The target is a helix-turn-helix type 11 domain-containing protein from Arcobacter cloacae.

Target sequence: MMNNYALSHKIVSKIIKLSIQNTLKSDQKVLALMKENSKITIYELMEKLSMSESGIKKVIKKLKDENIISGVGSLKSGYWEIIPKVEDK

Starting minibinder sequence: SEGAQALLNALKAQQVDKEVKVFEQLRAKVKELEAAIAAKKKSKKDSEDEKEELAQVEKALARFKAEIKELASALPDQGYVSSVLKAIA

Predicted structure:
Amino acid sequence: MMNNYALSHKIVSKIIKLSIQNTLKSDQKVLALMKENSKITIYELMEKLSMSESGIKKVIKKLKDENIISGVGSLKSGYWEIIPKVEDK
Amino acid sequence: SEGAQALLNALKAQQVDKEVKVFEQLRAKVKELEAAIAAKKKSKKDSEDEKEELAQVEKALARFKAEIKELASALPDQGYVSSVLKAIA
């Protein structure tokens, strides 16, 4: 059995690792939510992902720059389009 | 174990703190939009986009408030829970 010191370090390391993984997966979480609801708003993304407005906008900018998504239409009638990446073949 | 439960509670409290910060950003956004609507009314400009955005923010706030209450209520520290409920009141 691990002593209490070793067990405590293992648990703290796991919490740190999960925090890093959660941050690194923001792109995937945003994409999944856009697929579920193509009309999802930035404010709904903030609520569902517990991210700041600037954090959400940064992820969206990254996804747009990588040609993974496109915003189509106006504020009221707009939606997110997921762009398939097949051109490298 | 007591150590594992304490760390789980700390992780939940960390998540609650994160959500309260995002909730406060949304509340600040409401005030920003209300000010923009008032300014446009004074200058006789159309504010329909701002009104639509305000409705989106208010919908996210209402859902987020309910979620924060639920998550915080699971924590054992009643003083902390009370402070969270006051912050999102």

All structures and binding effects here are computed predictions that only experiments could confirm.

## Variant 1

How does E52V/F64G, in the binder's second helix, compare with the starting design, the first baseline?

Result: It ranks far lower and is dropped. In the baseline, binder E52 rests against target L75 and K76, and binder F64 against target E47. The variant cannot be placed reliably on the target, so contacts do not explain the loss.

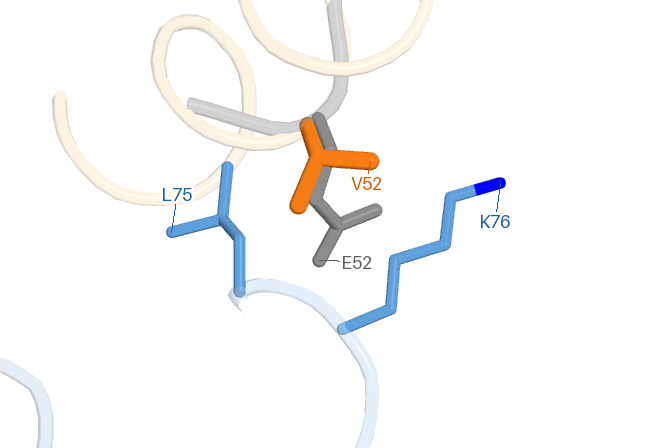
E52V overlaid on the baseline pose, with the old side chain gray, the new one orange and target L75 and K76 blue. In every panel, a dashed line is a polar contact in that particular model; the text goes by what most predictions agree on, which may be fewer bonds.

## Variant 2

What happens when K18I/E48R removes one binder charge and reverses another?

Result: The variant is predicted to bind much more weakly and is discarded, its position unresolved. Binder K18 normally touches target S50, while binder E48 forms a salt bridge with target K76. Arginine might repel that lysine, although neither substitution is tested alone.

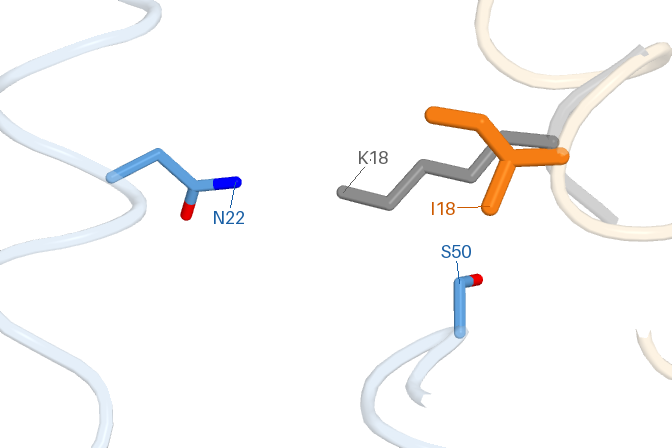
K18I overlaid on the baseline pose near target N22 and S50.

## Variant 3

How does Q25M/R63K, with one substitution in each of the first two helices, fare?

Result: It ranks far lower, with no dependable placement, and the baseline stays. Methionine cannot reproduce the hydrogen bond from binder Q25 to the backbone of target E53. Lysine keeps the charge of binder R63 but may bridge target E44 and E47 less readily.

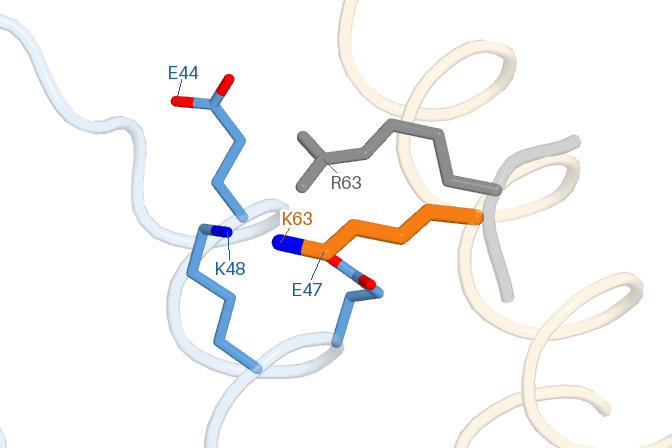
R63K overlaid on the baseline pose near target E44, E47 and K48.

## Variant 4

What does E2K/L71F do?

Result: It is predicted to bind more tightly and becomes the baseline. Binder position 2 makes no lasting target contact in either form. In helix 2, F71 reaches target I11, whereas leucine has no steady partner. This added hydrophobic contact is a plausible cause, though the substitutions are not separated.

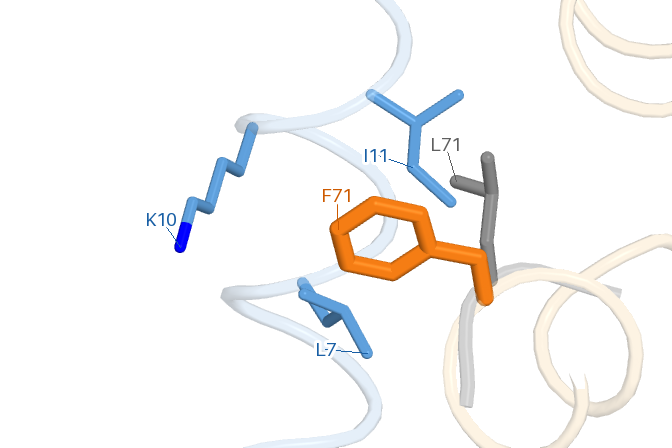
L71F near target L7, K10 and I11, with the old binder overlaid on the new pose.

## Variant 5

Where does L11Q/Q25E/E53M/A60I rank?

Result: Far lower, so it is dropped, and its binding geometry is uncertain. In the baseline, binder L11 touches target I15, binder Q25 bonds to the target backbone, and binder E53 and A60 meet target Y43. Possible costs include a polar group beside that isoleucine and loss of the glutamate's hydrogen bond to the tyrosine.

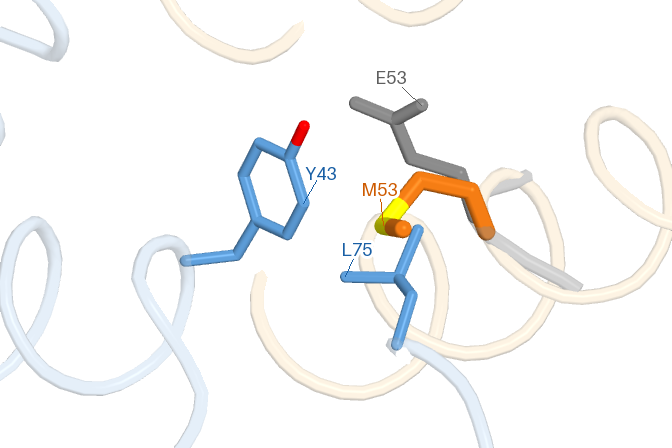
Binder E53M overlaid on the baseline pose near target Y43 and L75.

## Variant 6

What follows from A60P/F64G in helix 2?

Result: The variant is predicted to bind much more tightly, and both substitutions carry forward. Binder P60 touches target Y43, E44 and E47, where alanine reaches only Y43. Binder G64 merely grazes target E47, and binder Q25 gains contact with target M46.

Proline and glycine usually destabilize helices, but together they may allow a closer fit here. F64G also appears in variant 1, so its presence alone does not decide the outcome.

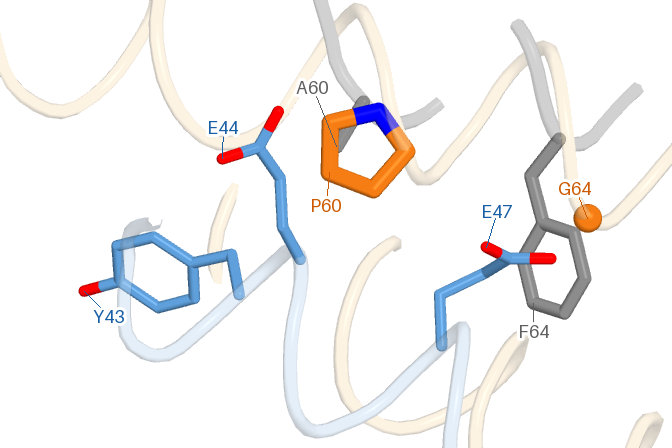
A60P/F64G beside target Y43, E44 and E47.

## Variant 7

How do two tyrosines in helix 2, Q56Y/F71Y, affect the design?

Result: It ranks far lower, and neither is kept. Binder Y56 touches target T41 and L75 but lacks glutamine's contact with target Y43 and its hydrogen bond to the L75 backbone. Binder position 71, against target K14 in this baseline, loses steady contact. Either loss could matter.

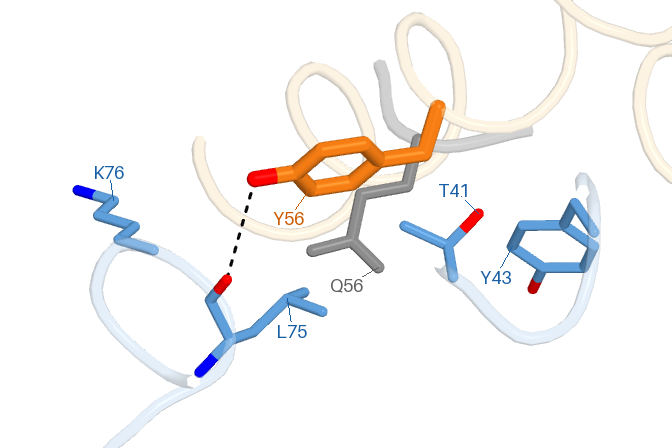
Q56Y beside target T41, Y43, L75 and K76.

## Variant 8

What is the effect of D49E/E52M/P60R/R63S, all in helix 2?

Result: Predicted binding is much weaker, no reliable complex emerges, and the baseline holds. Binder D49 and E52 lie near target L75, while binder P60 and R63 meet target E47. Serine cannot keep the R63 salt bridge, and arginine may be too bulky for proline's place.

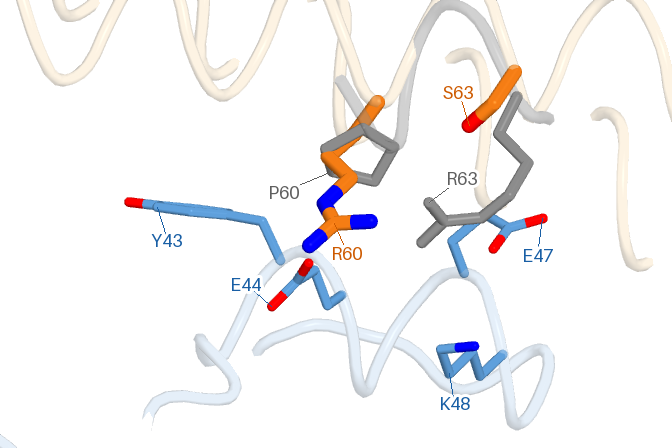
P60R/R63S overlaid on the baseline pose near target Y43, E44, E47 and K48.

## Variant 9

How does the binder respond to Q25E/D49K?

Result: It ranks far lower, without a clear placement, and the pair is discarded. Binder D49 only brushes target L75, but binder Q25 touches target M46 and S52 and bonds to the backbone of target E53. Glutamate loses the amide's hydrogen-bond donor and brings negative charge near that acidic residue, a possible liability shared with variant 5.

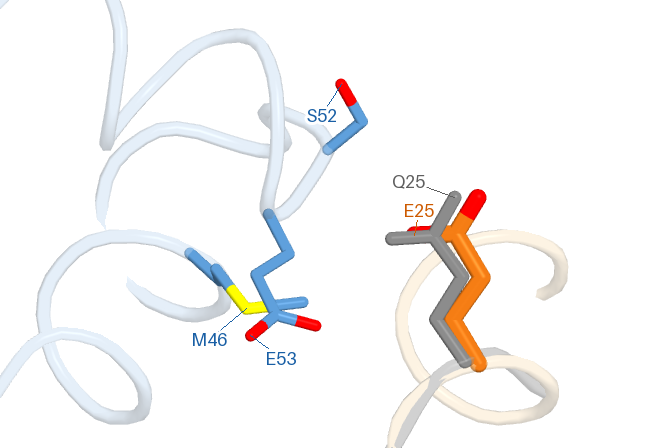
Q25E overlaid on the baseline pose near target M46, S52 and E53.

## Variant 10

What comes of K12I/E32K/E52V/K69L?

Result: This variant ranks higher and becomes the baseline. In helix 1, binder I12 keeps contact with target I15 and adds L7, plausibly suiting these hydrophobic neighbors better than lysine. Binder V52 still meets target L75 and K76, and binder positions 32 and 69 remain without steady partners.

Elsewhere, binder Q15 gains target I15, and binder E70 gains target I11 and a salt bridge with target K14. No single substitution can take the credit.

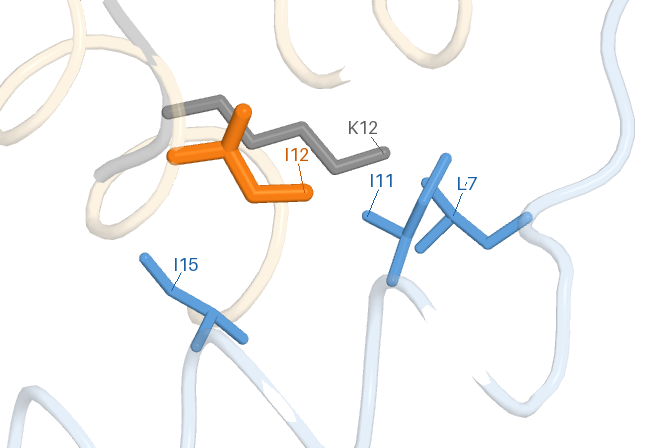
K12I beside target L7, I11 and I15.

## Variant 11

How does neutralizing two binder charges with K18G/E70N turn out?

Result: The variant is predicted to bind more weakly and is set aside. Binder G18 loses contact with target S50, and binder Q15 loses its hydrogen bond to that serine. Shorter, uncharged binder N70 only skims target I11 and gives up the salt bridge with target K14. Both sites may contribute.

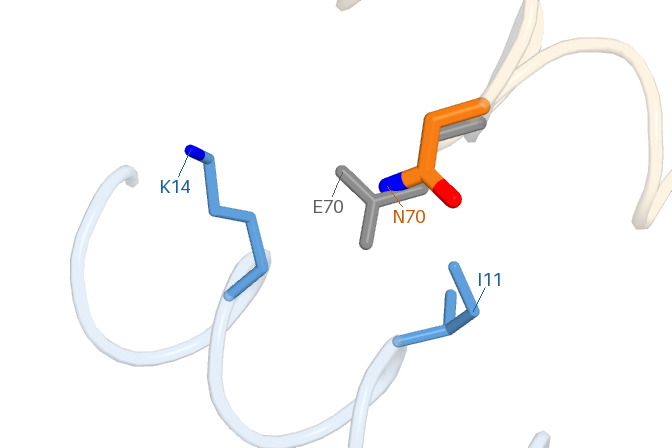
E70N beside target I11 and K14.

## Variant 12

What does Q5L/L26Y/E48I/E70I do?

Result: It ranks far lower and is dropped, with its docking uncertain. Isoleucines cannot form the salt bridges from binder E48 and E70 to target K76 and K14, respectively. Tyrosine may also crowd the site of binder L26 against target Y43 and M46. Binder Q5 has only marginal contact with target L7 to lose.

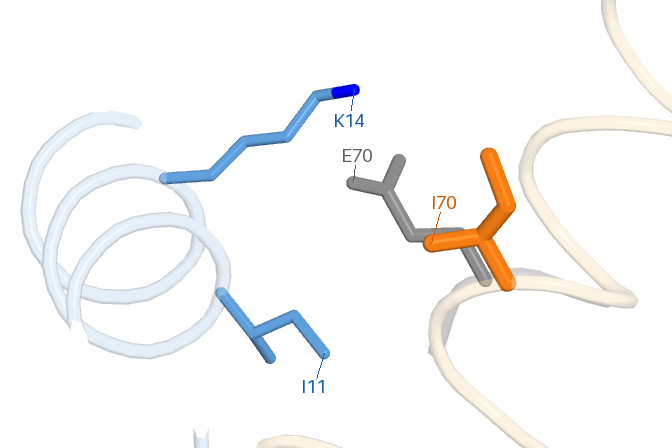
E70I overlaid on the baseline pose near target I11 and K14.

## Variant 13

How does E53G/Q56F, in helix 2, compare with the baseline?

Result: It is predicted to bind much more weakly, has no trustworthy placement and is rejected. Both original binder residues lie against target Y43, with E53 hydrogen-bonding to it and Q56 to the backbone of target L75. Neither replacement has a side chain able to make those bonds, which may explain the fall.

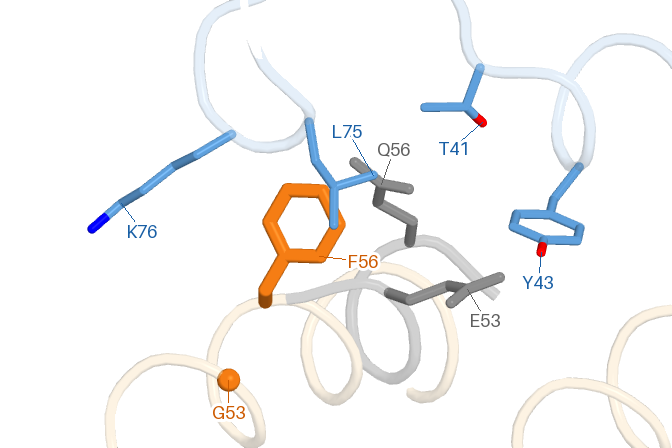
Binder E53G/Q56F overlaid on the baseline pose near target T41, Y43, L75 and K76.

## Variant 14

Where does A39K/S47A/L61M/E67S rank?

Result: About level with the baseline, which is retained. Binder positions 39, 47 and 61 make no persistent target contact. E67S removes a salt bridge with target K14 but also a like charge near target E47, and these effects may cancel. Binder V52 also loses contact with target L75.

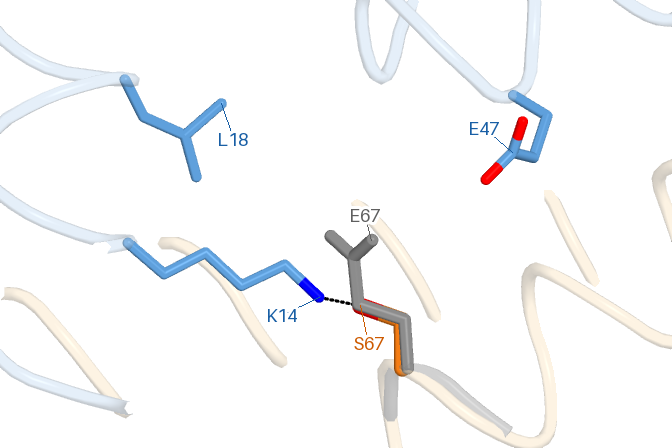
E67S beside target K14, L18 and E47.

## Variant 15

What happens with L8A/K29Q in helix 1?

Result: The variant ranks lower and is not kept. Binder L8 lies against target L7 and V12, whereas alanine scarcely reaches V12. Binder Q29 keeps contact with target Y43 and adds a hydrogen bond to it. Other contacts form at target S8 and V12, while some at target I11, L18 and L75 disappear. Lost hydrophobic packing may outweigh the gains.

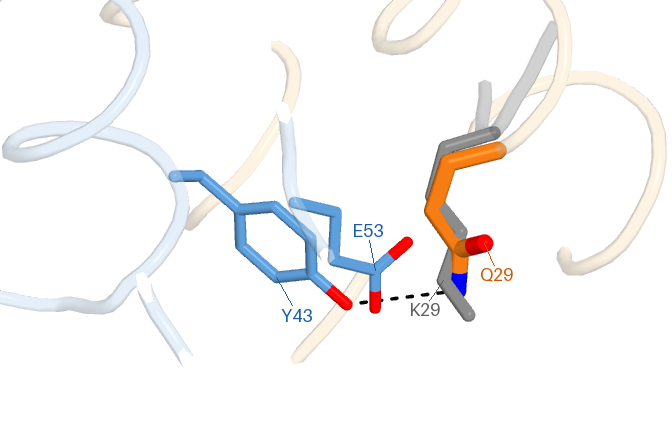
K29Q beside target Y43 and E53.

## Variant 16

How does Q15M/E48D/R63H/A74V fare?

Result: Much weaker binding is predicted, so the baseline stands. Binder M15 keeps target L18 but loses I15 and the hydrogen bond to S50. Binder D48 and H63 lack the salt bridges to target K76 and E47, while binder V74 still touches target I11. Binder E70 also loses its salt bridge, and binder F71 leaves target I15 and L18, so the cost may be widely shared.

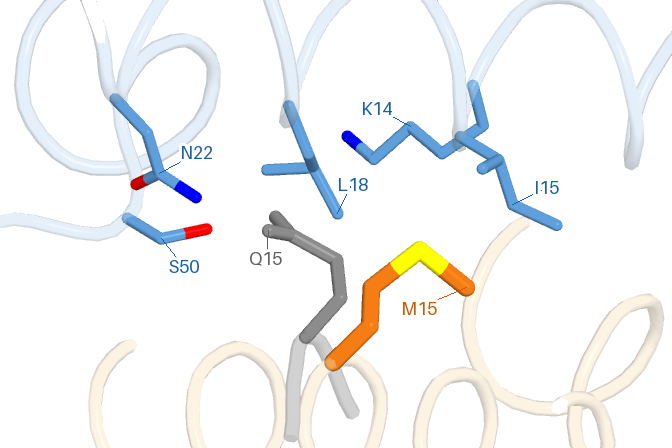
Q15M beside target K14, I15, L18, N22 and S50.

## Variant 17

What is the effect of E19S/Q25M/Q56E/F71Y?

Result: It ranks lower and is discarded. Binder position 19 grazes target S50 either way, but binder M25 and E56 both lose glutamine's hydrogen bonds to the target backbone. Binder Y71 keeps target I11 and K14 while losing I15 and L18, perhaps because its hydroxyl suits that hydrophobic patch poorly.

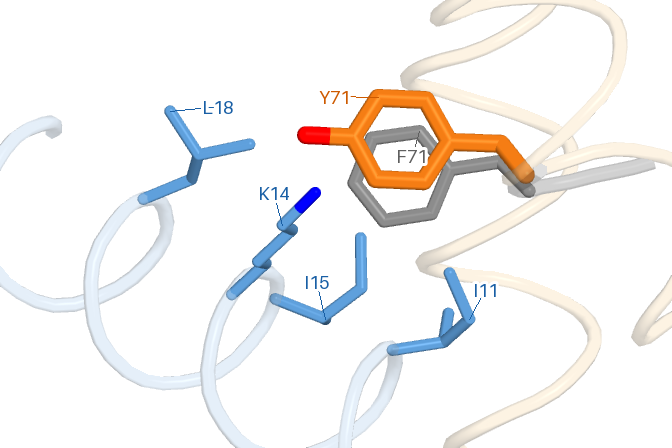
F71Y beside target I11, K14, I15 and L18.

## Variant 18

What follows from V52E/V57M in helix 2?

Result: The variant is predicted to bind much more weakly, cannot be positioned with confidence and is dropped. V52E restores a residue that earlier baselines accommodate beside target L75 and K76. Suspicion therefore falls on methionine crowding the site of binder V57 against target Y43, though this is not isolated.

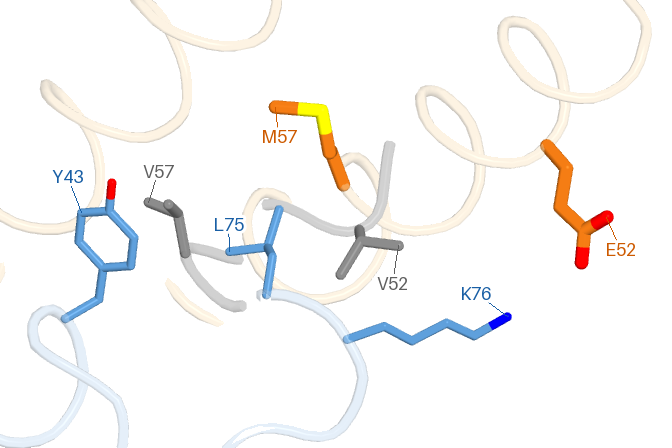
V52E/V57M overlaid on the baseline pose near target Y43, L75 and K76.

## The final design

The best design is variant 10, which ranks far higher than the start and carries E2K/K12I/E32K/E52V/A60P/F64G/K69L/L71F.

Final sequence: SKGAQALLNALIAQQVDKEVKVFEQLRAKVKKLEAAIAAKKKSKKDSEDEKVELAQVEKPLARGKAEILEFASALPDQGYVSSVLKAIA

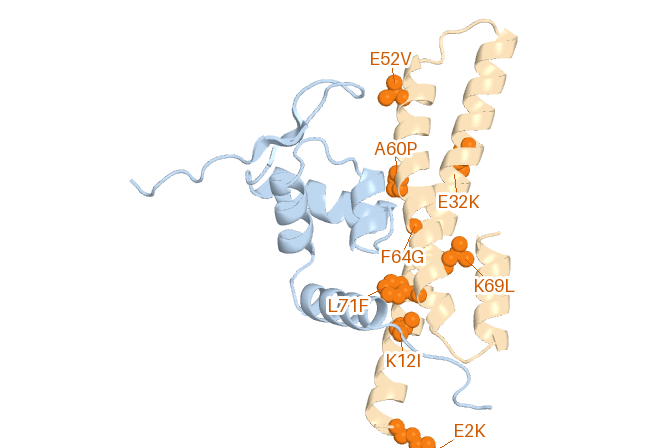
The final complex, with the target pale blue, the binder pale orange and side chains that differ from the start as orange spheres.

## What this target wants

The predictions favor hydrophobic binder side chains, L8, I12 and F71, over the target patch of L7, I11, V12, I15 and L18. Around target Y43, M46 and E47, they favor aliphatic binder V22, L26 and V57, with compact P60 accompanied by G64.

The favored polar contacts are hydrogen bonds from binder Q15 to target S50, from binder E53 to target Y43, and from binder Q25 and Q56 to the target backbone. Binder E48, R63 and E70 supply opposite charges for target K76, E47 and K14, respectively.

Because every variant combines substitutions, advice on single positions is inferred. The predictions argue against replacing the binder's hydrogen-bonding glutamines, breaking those three salt bridges, shrinking L8, enlarging L26 or V57, and adding a hydroxyl to F71.